# Editing a nanobody against nascent polypeptide-associated complex protein

The surface this nanobody covers combines a helix rich in methionine and arginine with strands bearing polar and hydrophobic side chains. It belongs to the nascent polypeptide-associated complex protein of *Picrophilus torridus*. Every structure and binding effect here is computed by a prediction model, not measured.

Target sequence: MNPREIRRMMAQMGIKSTEMSDVKQVIFKGKDKDYIIDNASVTMIEAQGQKTFQVLGNLREVKKEVEQYSEDDIKLVMEQAKVTREKAIEALKAANGEPAQAILNLTS

Starting nanobody: QLQLVETGGGLVKPGGSLRLSCVVSGFLIYNHGLAWVRQAPGKELEWVSSIVRFLGSTYYEDSVKGRFTISTDNAKNTLYLQMSSLKPEDTAVYYCARVSLDPSAPGDDIDHWGQGTQVTVSS

Co-folded model of the target and the binder:
């Protein structure tokens, strides 16, 4: 099959390809880290009503801070200092994971 | 950017062999139809061979069947043409080409071309 015949066959199968040349970066947002591809080359392929994406480029990872504190400690700081979960975690971090010190720092 | 770069051309005696390479960047060759097309001096472009890797299909123009083999290395994103039993009439510039999958461009069956590599078969 020459290129014309191949193109016709693929069109009959519903296969088409779109170069997304205006996409420069792809970010996969993960639970614990993000995956970033800079200077990305992105191709969208449609087949049978589904879209898939091919991404070429150099992958780098950016870790998010992982909570190291127990749910019980976080709840204790929240309840005793009357703060949000986010504030409680920040205070625990500043207090090296010690909830009594975190509460003291937030209530002084 | 999308780029196709041919290498491996040269001068070879009749009956000899050459392997052409096409290094591809900007897309994965596995998901596309790819072809080798050649142009002899003073002649029109002639289709040589095609591959549709995800269908496992290879195709050849009648005059090269049994002498030429098209293949890919998906890990290197590279297309090959192994040429054997070369004849003077195989003398041409050989181009790596990608089959267009854009249905809005019905008049152009190839959307990307390499720059070509010269193959000369002579005594």

Numbering runs sequentially along each chain, not by an antibody scheme. Residues are the binder's unless marked as the target's, and CDR1, CDR2 and CDR3 are its binding loops.

## L to N at position 28, N to F at 31, H to F at 32

Is the nanobody a worse binder after these edits? No, it is predicted to bind about the same, so the start remains the running best.

In CDR1, both phenylalanines rest against target I45, while N28 trades packing on target Q54 and L56 for a backbone hydrogen bond. R98 loses its salt bridge to target E19, so gains and losses may cancel.

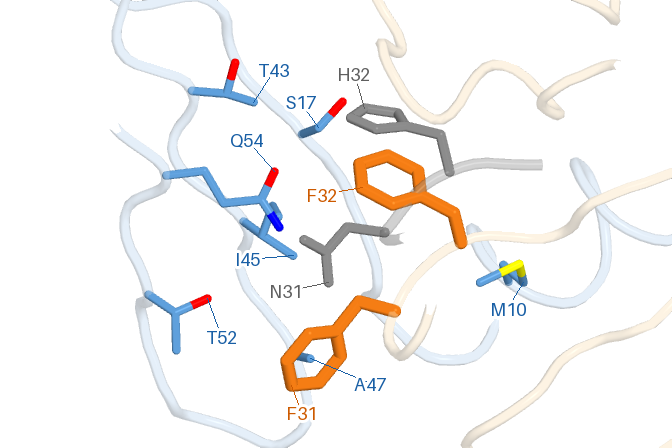
N to F at 31 and H to F at 32 near target I45 and A47, with old side chains gray, new ones orange and target residues blue. These views use one predicted model apiece and draw its polar contacts as dashes; the discussion ignores those that don't recur across predictions.

## L to M at position 28, V to I at 99, I to F at 110

True or false: this variant would outperform the running best? False, it is predicted to fall slightly short and is dropped.

In CDR3, V99 and I110 both lie against target P3. Larger side chains might crowd the helix, but the new pose is too uncertain to tell.

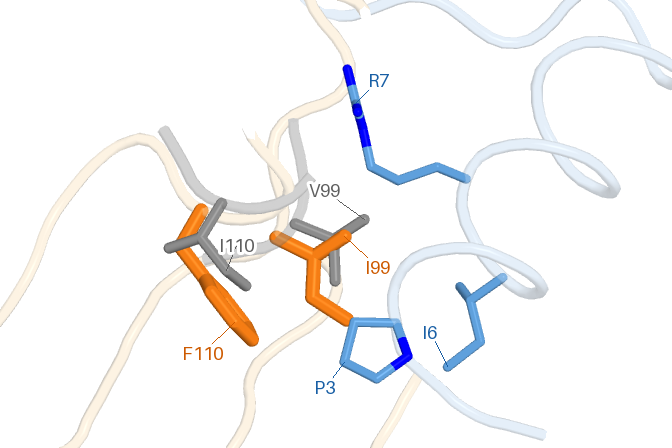
V to I at 99 and I to F at 110, with target P3, I6 and R7.

## Y to F at position 30, H to N at 32, D to E at 108

Do these edits affect binding at all? Yes, they weaken predicted binding and are discarded.

Beforehand, Y30 has no stable contact, H32 grazes the strands, and D108 makes a backbone hydrogen bond with target R7. The variant cannot be placed reliably, leaving the cause open.

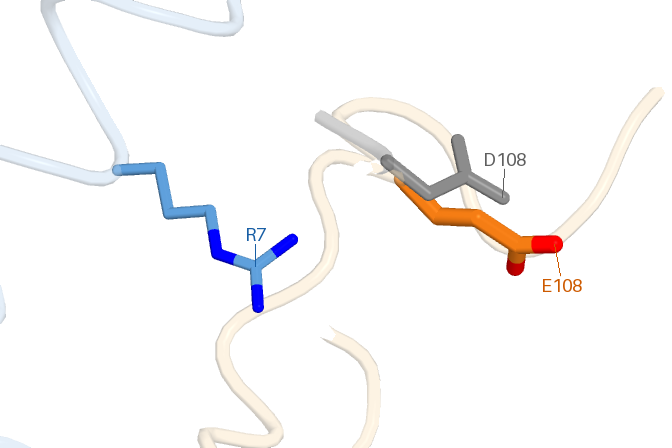
D to E at 108, with target R7.

## N to M at position 31, L to W at 55, R to K at 98

Is this a worse binder than the running best? No, the prediction is about level, and nothing carries forward.

The original residues meet target I45, M9 and M13, and E19, respectively. Lysine preserves the positive charge, but without a dependable pose the salt bridge's fate is unknown.

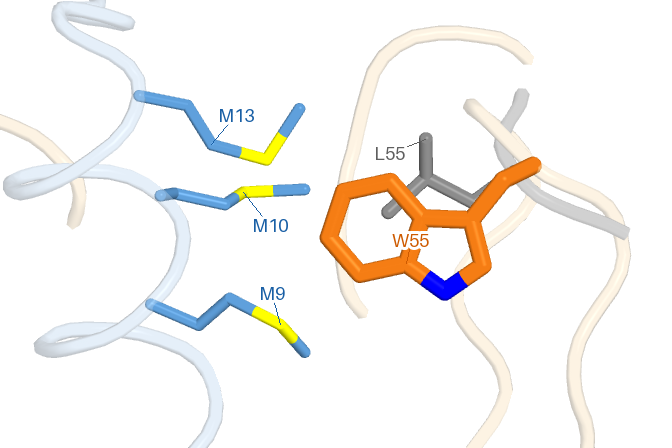
L to W at 55, with target M9, M10 and M13.

## N to F at position 31, G to A at 33, A to S at 105

True or false: this variant would beat the running best? True, it is predicted to bind better and takes its place.

Position 31 still meets target I45, and 105 keeps its backbone bond with target R7. A33 newly brushes target I6, and D102 gains a backbone-to-backbone hydrogen bond with target S17. Alanine, less flexible than glycine, may steady CDR1, though no edit is isolated.

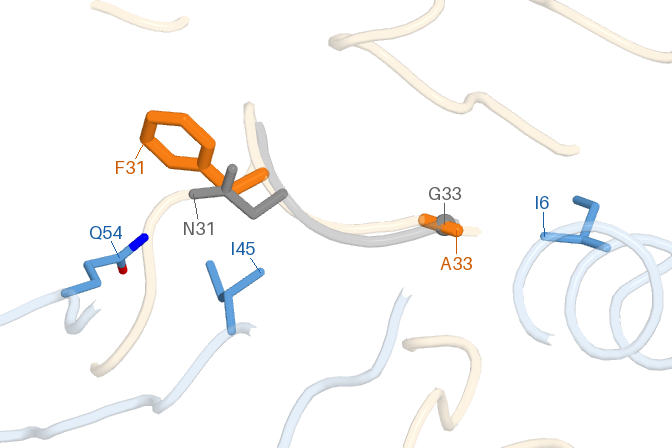
N to F at 31 and G to A at 33, with target I6 and I45.

## F to N at position 31, V to I at 52, S to N at 100

Does binding respond to these edits? Yes, it strengthens slightly in the model, and all three carry forward.

The edited positions keep their partners: target I45 for 31, target I6 and M10 for 52, and target R7 for 100. Isoleucine may fill the space beside the helix better, although neighboring contacts are both gained and lost. The ring at 31 appears dispensable.

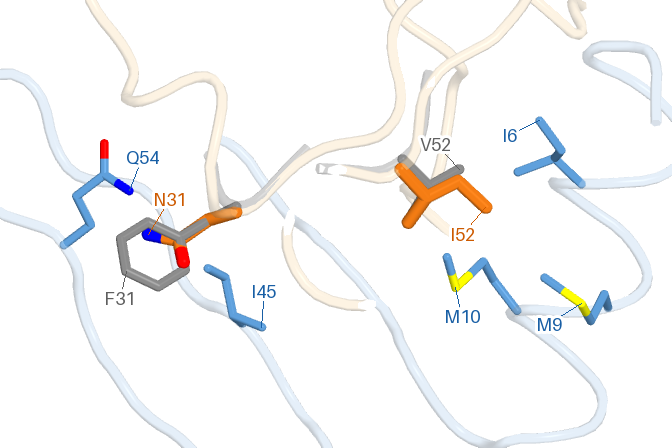
V to I at 52 and F to N at 31, with target I6, M10 and I45.

## S to A at position 57, V to I at 99, S to A at 105

Is the binder worse after these edits? No, it is expected to bind similarly, and the running best stays.

Position 57 remains off the interface, and I99 still covers target P3 and I6. Backbone bonds to target R7 shift along CDR3, and D109 loses its salt bridge to target R4, perhaps offset by added CDR2 packing.

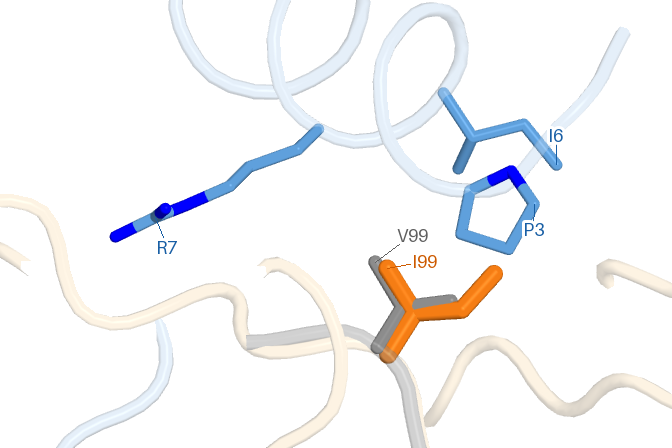
V to I at 99, with target P3, I6 and R7.

## I to L at position 52, L to R at 55, Y to F at 59

True or false: this variant would bind better than the running best? False, the model has them tied, so it is set aside.

In CDR2, L52 keeps target M10 but loses target I6, and position 55 stays peripheral. F59 meets target M1 as tyrosine does, suggesting the hydroxyl adds little.

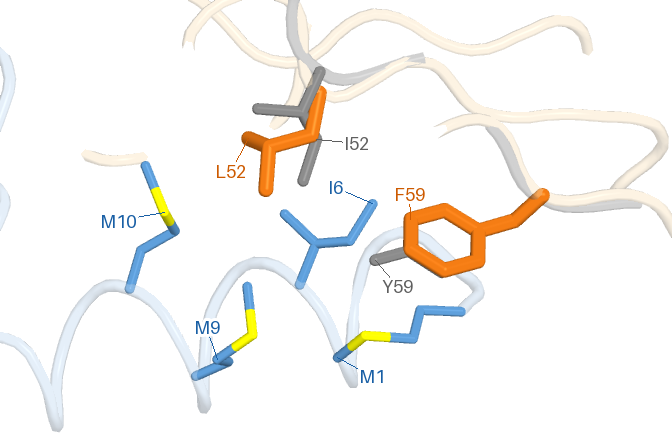
I to L at 52 and Y to F at 59, with target M1, I6 and M10.

## H to Q at position 32, L to M at 34, D to E at 108

Do these edits make any difference? Yes, they strengthen predicted binding, giving a new running best.

Where H32 only skims the strands, Q32 hydrogen-bonds to target S17. M34 makes no lasting contact, and E108 keeps the backbone bond with target R7. A flexible amide suits a serine partner and is a plausible cause, though the other edits may contribute.

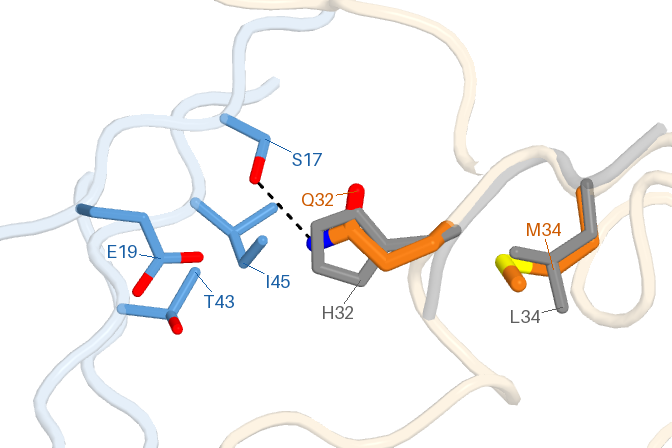
H to Q at 32 and L to M at 34, with target S17, E19 and T43.

## N to Y at position 31, I to M at 52, N to E at 100

Is this binder worse than the running best? Yes, its computed binding is weaker, and it is dropped.

All three positions keep their partners, and M52 adds target M9. However, L28, F54 and S105 lose contact with target Q54, I15 and R7, respectively. The longer side chains may displace their neighbors.

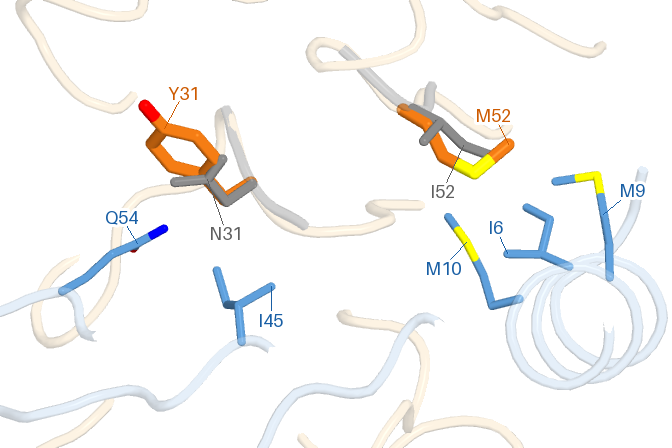
I to M at 52 and N to Y at 31, with target M9, M10 and I45.

## G to K at position 26, L to E at 28, D to Q at 109

True or false: this variant would outperform the running best? False, it is predicted to bind far worse and is discarded.

Neutral glutamine cannot replace D109's salt bridges with target R4 and R7, and E28 puts a charge where leucine meets target L56. Either could hurt, but no trustworthy pose emerges.

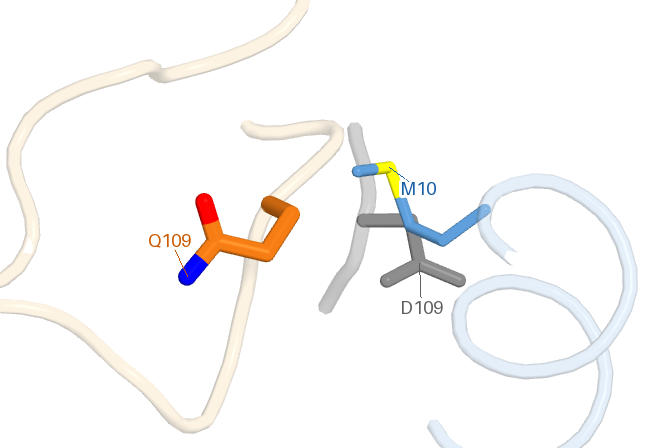
D to Q at 109, with target M10 and the old binder laid onto the new pose.

## F to W at position 27, Y to W at 59, D to E at 109

Do these edits change binding at all? Yes, they weaken it greatly in the model, and none is kept.

W27 stays marginal, and W59 adds target I6. E109 retains the salt bridge to target R4 but loses the one to target R7, suggesting that length matters as well as charge. L28, I52 and F54 also lose packing, so the bulky tryptophans may share the blame.

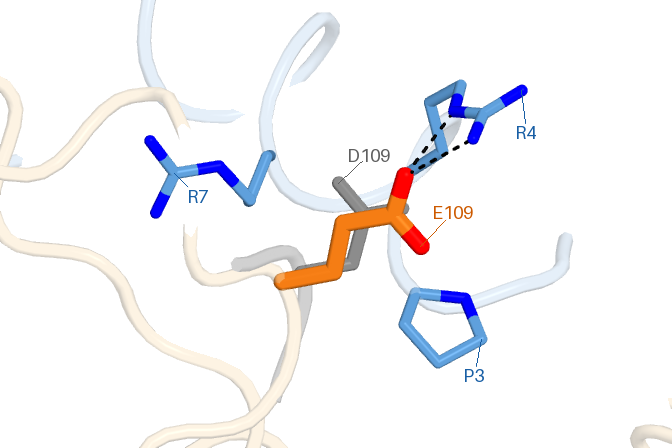
D to E at 109, with target P3, R4 and R7.

## V to I at position 99, S to A at 105, E to D at 108

Does this trial leave a worse binder? No, predicted binding is about unchanged, and the running best stands.

I99 covers target P3 and I6 as valine does, and A105 keeps its backbone bond with target R7. Position 108 loses its bond to that arginine while G107 gains one, apparently an even exchange.

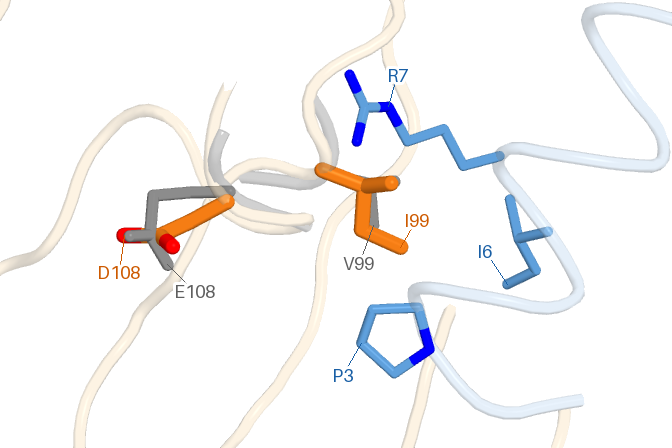
V to I at 99 and E to D at 108, with target P3, I6 and R7.

## I to M at position 52, Y to V at 59, D to Y at 102

True or false: this variant would overtake the running best? False, it falls far behind in predicted binding and is dropped.

In the running best, D102 pairs backbones with target S17, while I52 and Y59 cover target I6, M10 and M1. A ring at 102 might disturb the pairing, and valine may not reach target M1, but the new pose is unreliable.

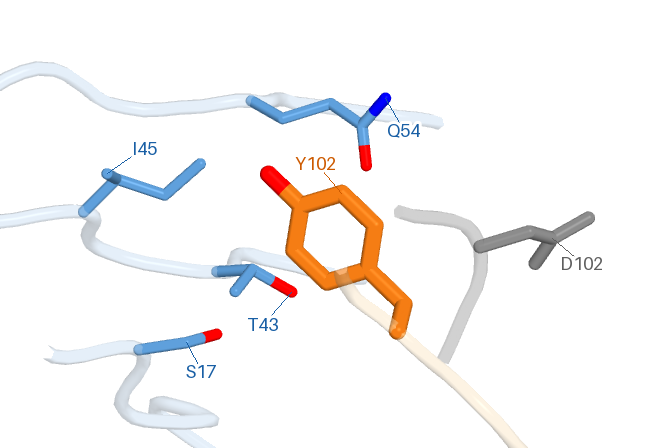
D to Y at 102, with target S17, T43 and I45 and the old binder laid onto the new pose.

## N to Q at position 100, D to W at 109, I to F at 110

Do these edits matter to binding? Yes, they are predicted to weaken it sharply and are not kept.

Tryptophan removes the charge facing target R4 and R7, and two large rings replace the residues at 109 and 110 against target P3. Lost salt bridges and crowding are plausible, though the model settles on no clear arrangement.

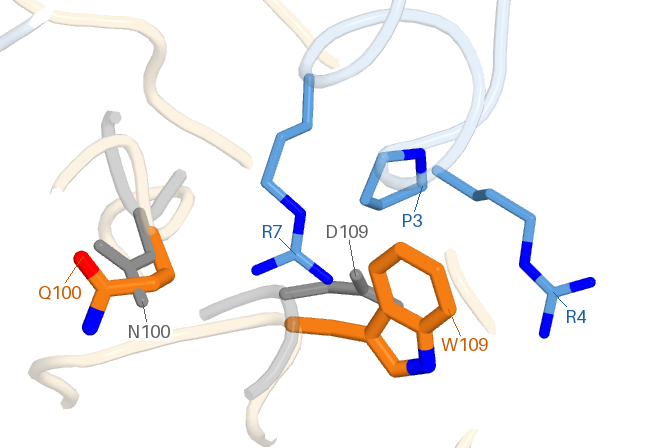
D to W at 109 and N to Q at 100, with target P3, R4 and R7.

## L to H at position 28, L to H at 101, I to L at 110

Is this a poorer binder than the running best? Yes, far poorer by prediction, so it is set aside.

Both histidines add hydrogen bonds to the target's backbone, and L110 still meets target P3. Yet positions 101 and 102 both lose their backbone pairing with target S17, which the new bonds seemingly cannot replace.

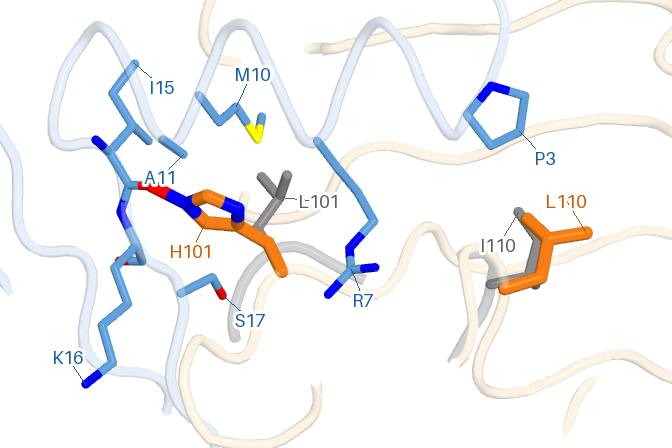
L to H at 101 and I to L at 110, with target P3, I15, K16 and S17.

## L to F at position 28, S to T at 57, V to I at 99

True or false: this variant would beat the running best? False, it is expected to bind worse and is dropped.

F28 keeps target Q54 and L56, T57 stays out of contact, and I99 adds target R7. I52 loses target M10, but that also happens in an earlier tie, so the contacts do not explain the decline.

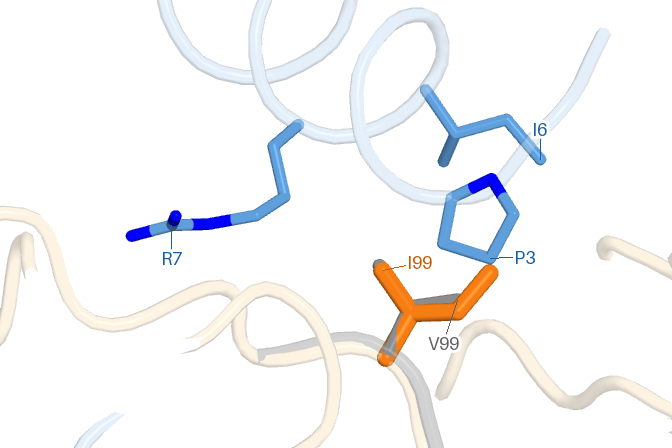
V to I at 99, with target P3, I6 and R7.

## The overall best and what the target favors

The best design comes from the ninth trial: QLQLVETGGGLVKPGGSLRLSCVVSGFLIYNQAMAWVRQAPGKELEWVSSIIRFLGSTYYEDSVKGRFTISTDNAKNTLYLQMSSLKPEDTAVYYCARVNLDPSSPGEDIDHWGQGTQVTVSS

It differs from the start by Q32, A33, M34, I52, N100, S105 and E108. It is predicted to bind far better, with moderate confidence in the modelled interface.

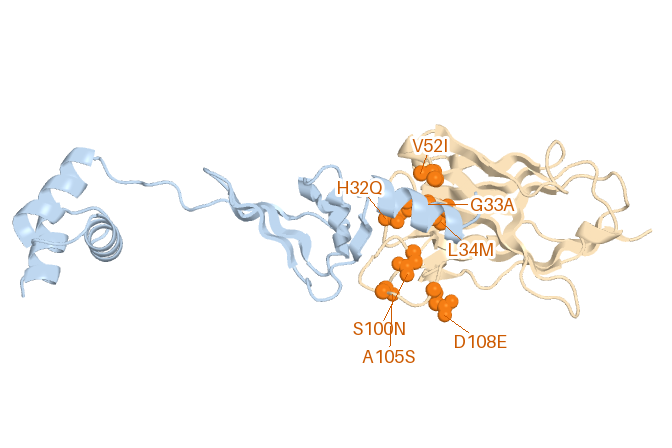
The final complex, with the target pale blue, the binder pale orange and side chains that differ from the start as orange spheres.

At the helix, the predictions favor aspartate at 109, bridging target R4 and R7. Every variant replacing it fares far worse, though always alongside other edits. They also favor medium-sized hydrophobic residues at 52, 99 and 110 against target P3, I6 and M10, with aromatic W47, F54 and Y59 packing nearby.

Along the strands, they favor L101 and D102 pairing backbones with target S17, glutamine at 32 bonding to the same serine, and leucine at 28 against target Q54 and L56. They argue against removing the charge at 109, adding rings at 102 or 110, and giving up the backbone pairing for extra contacts elsewhere.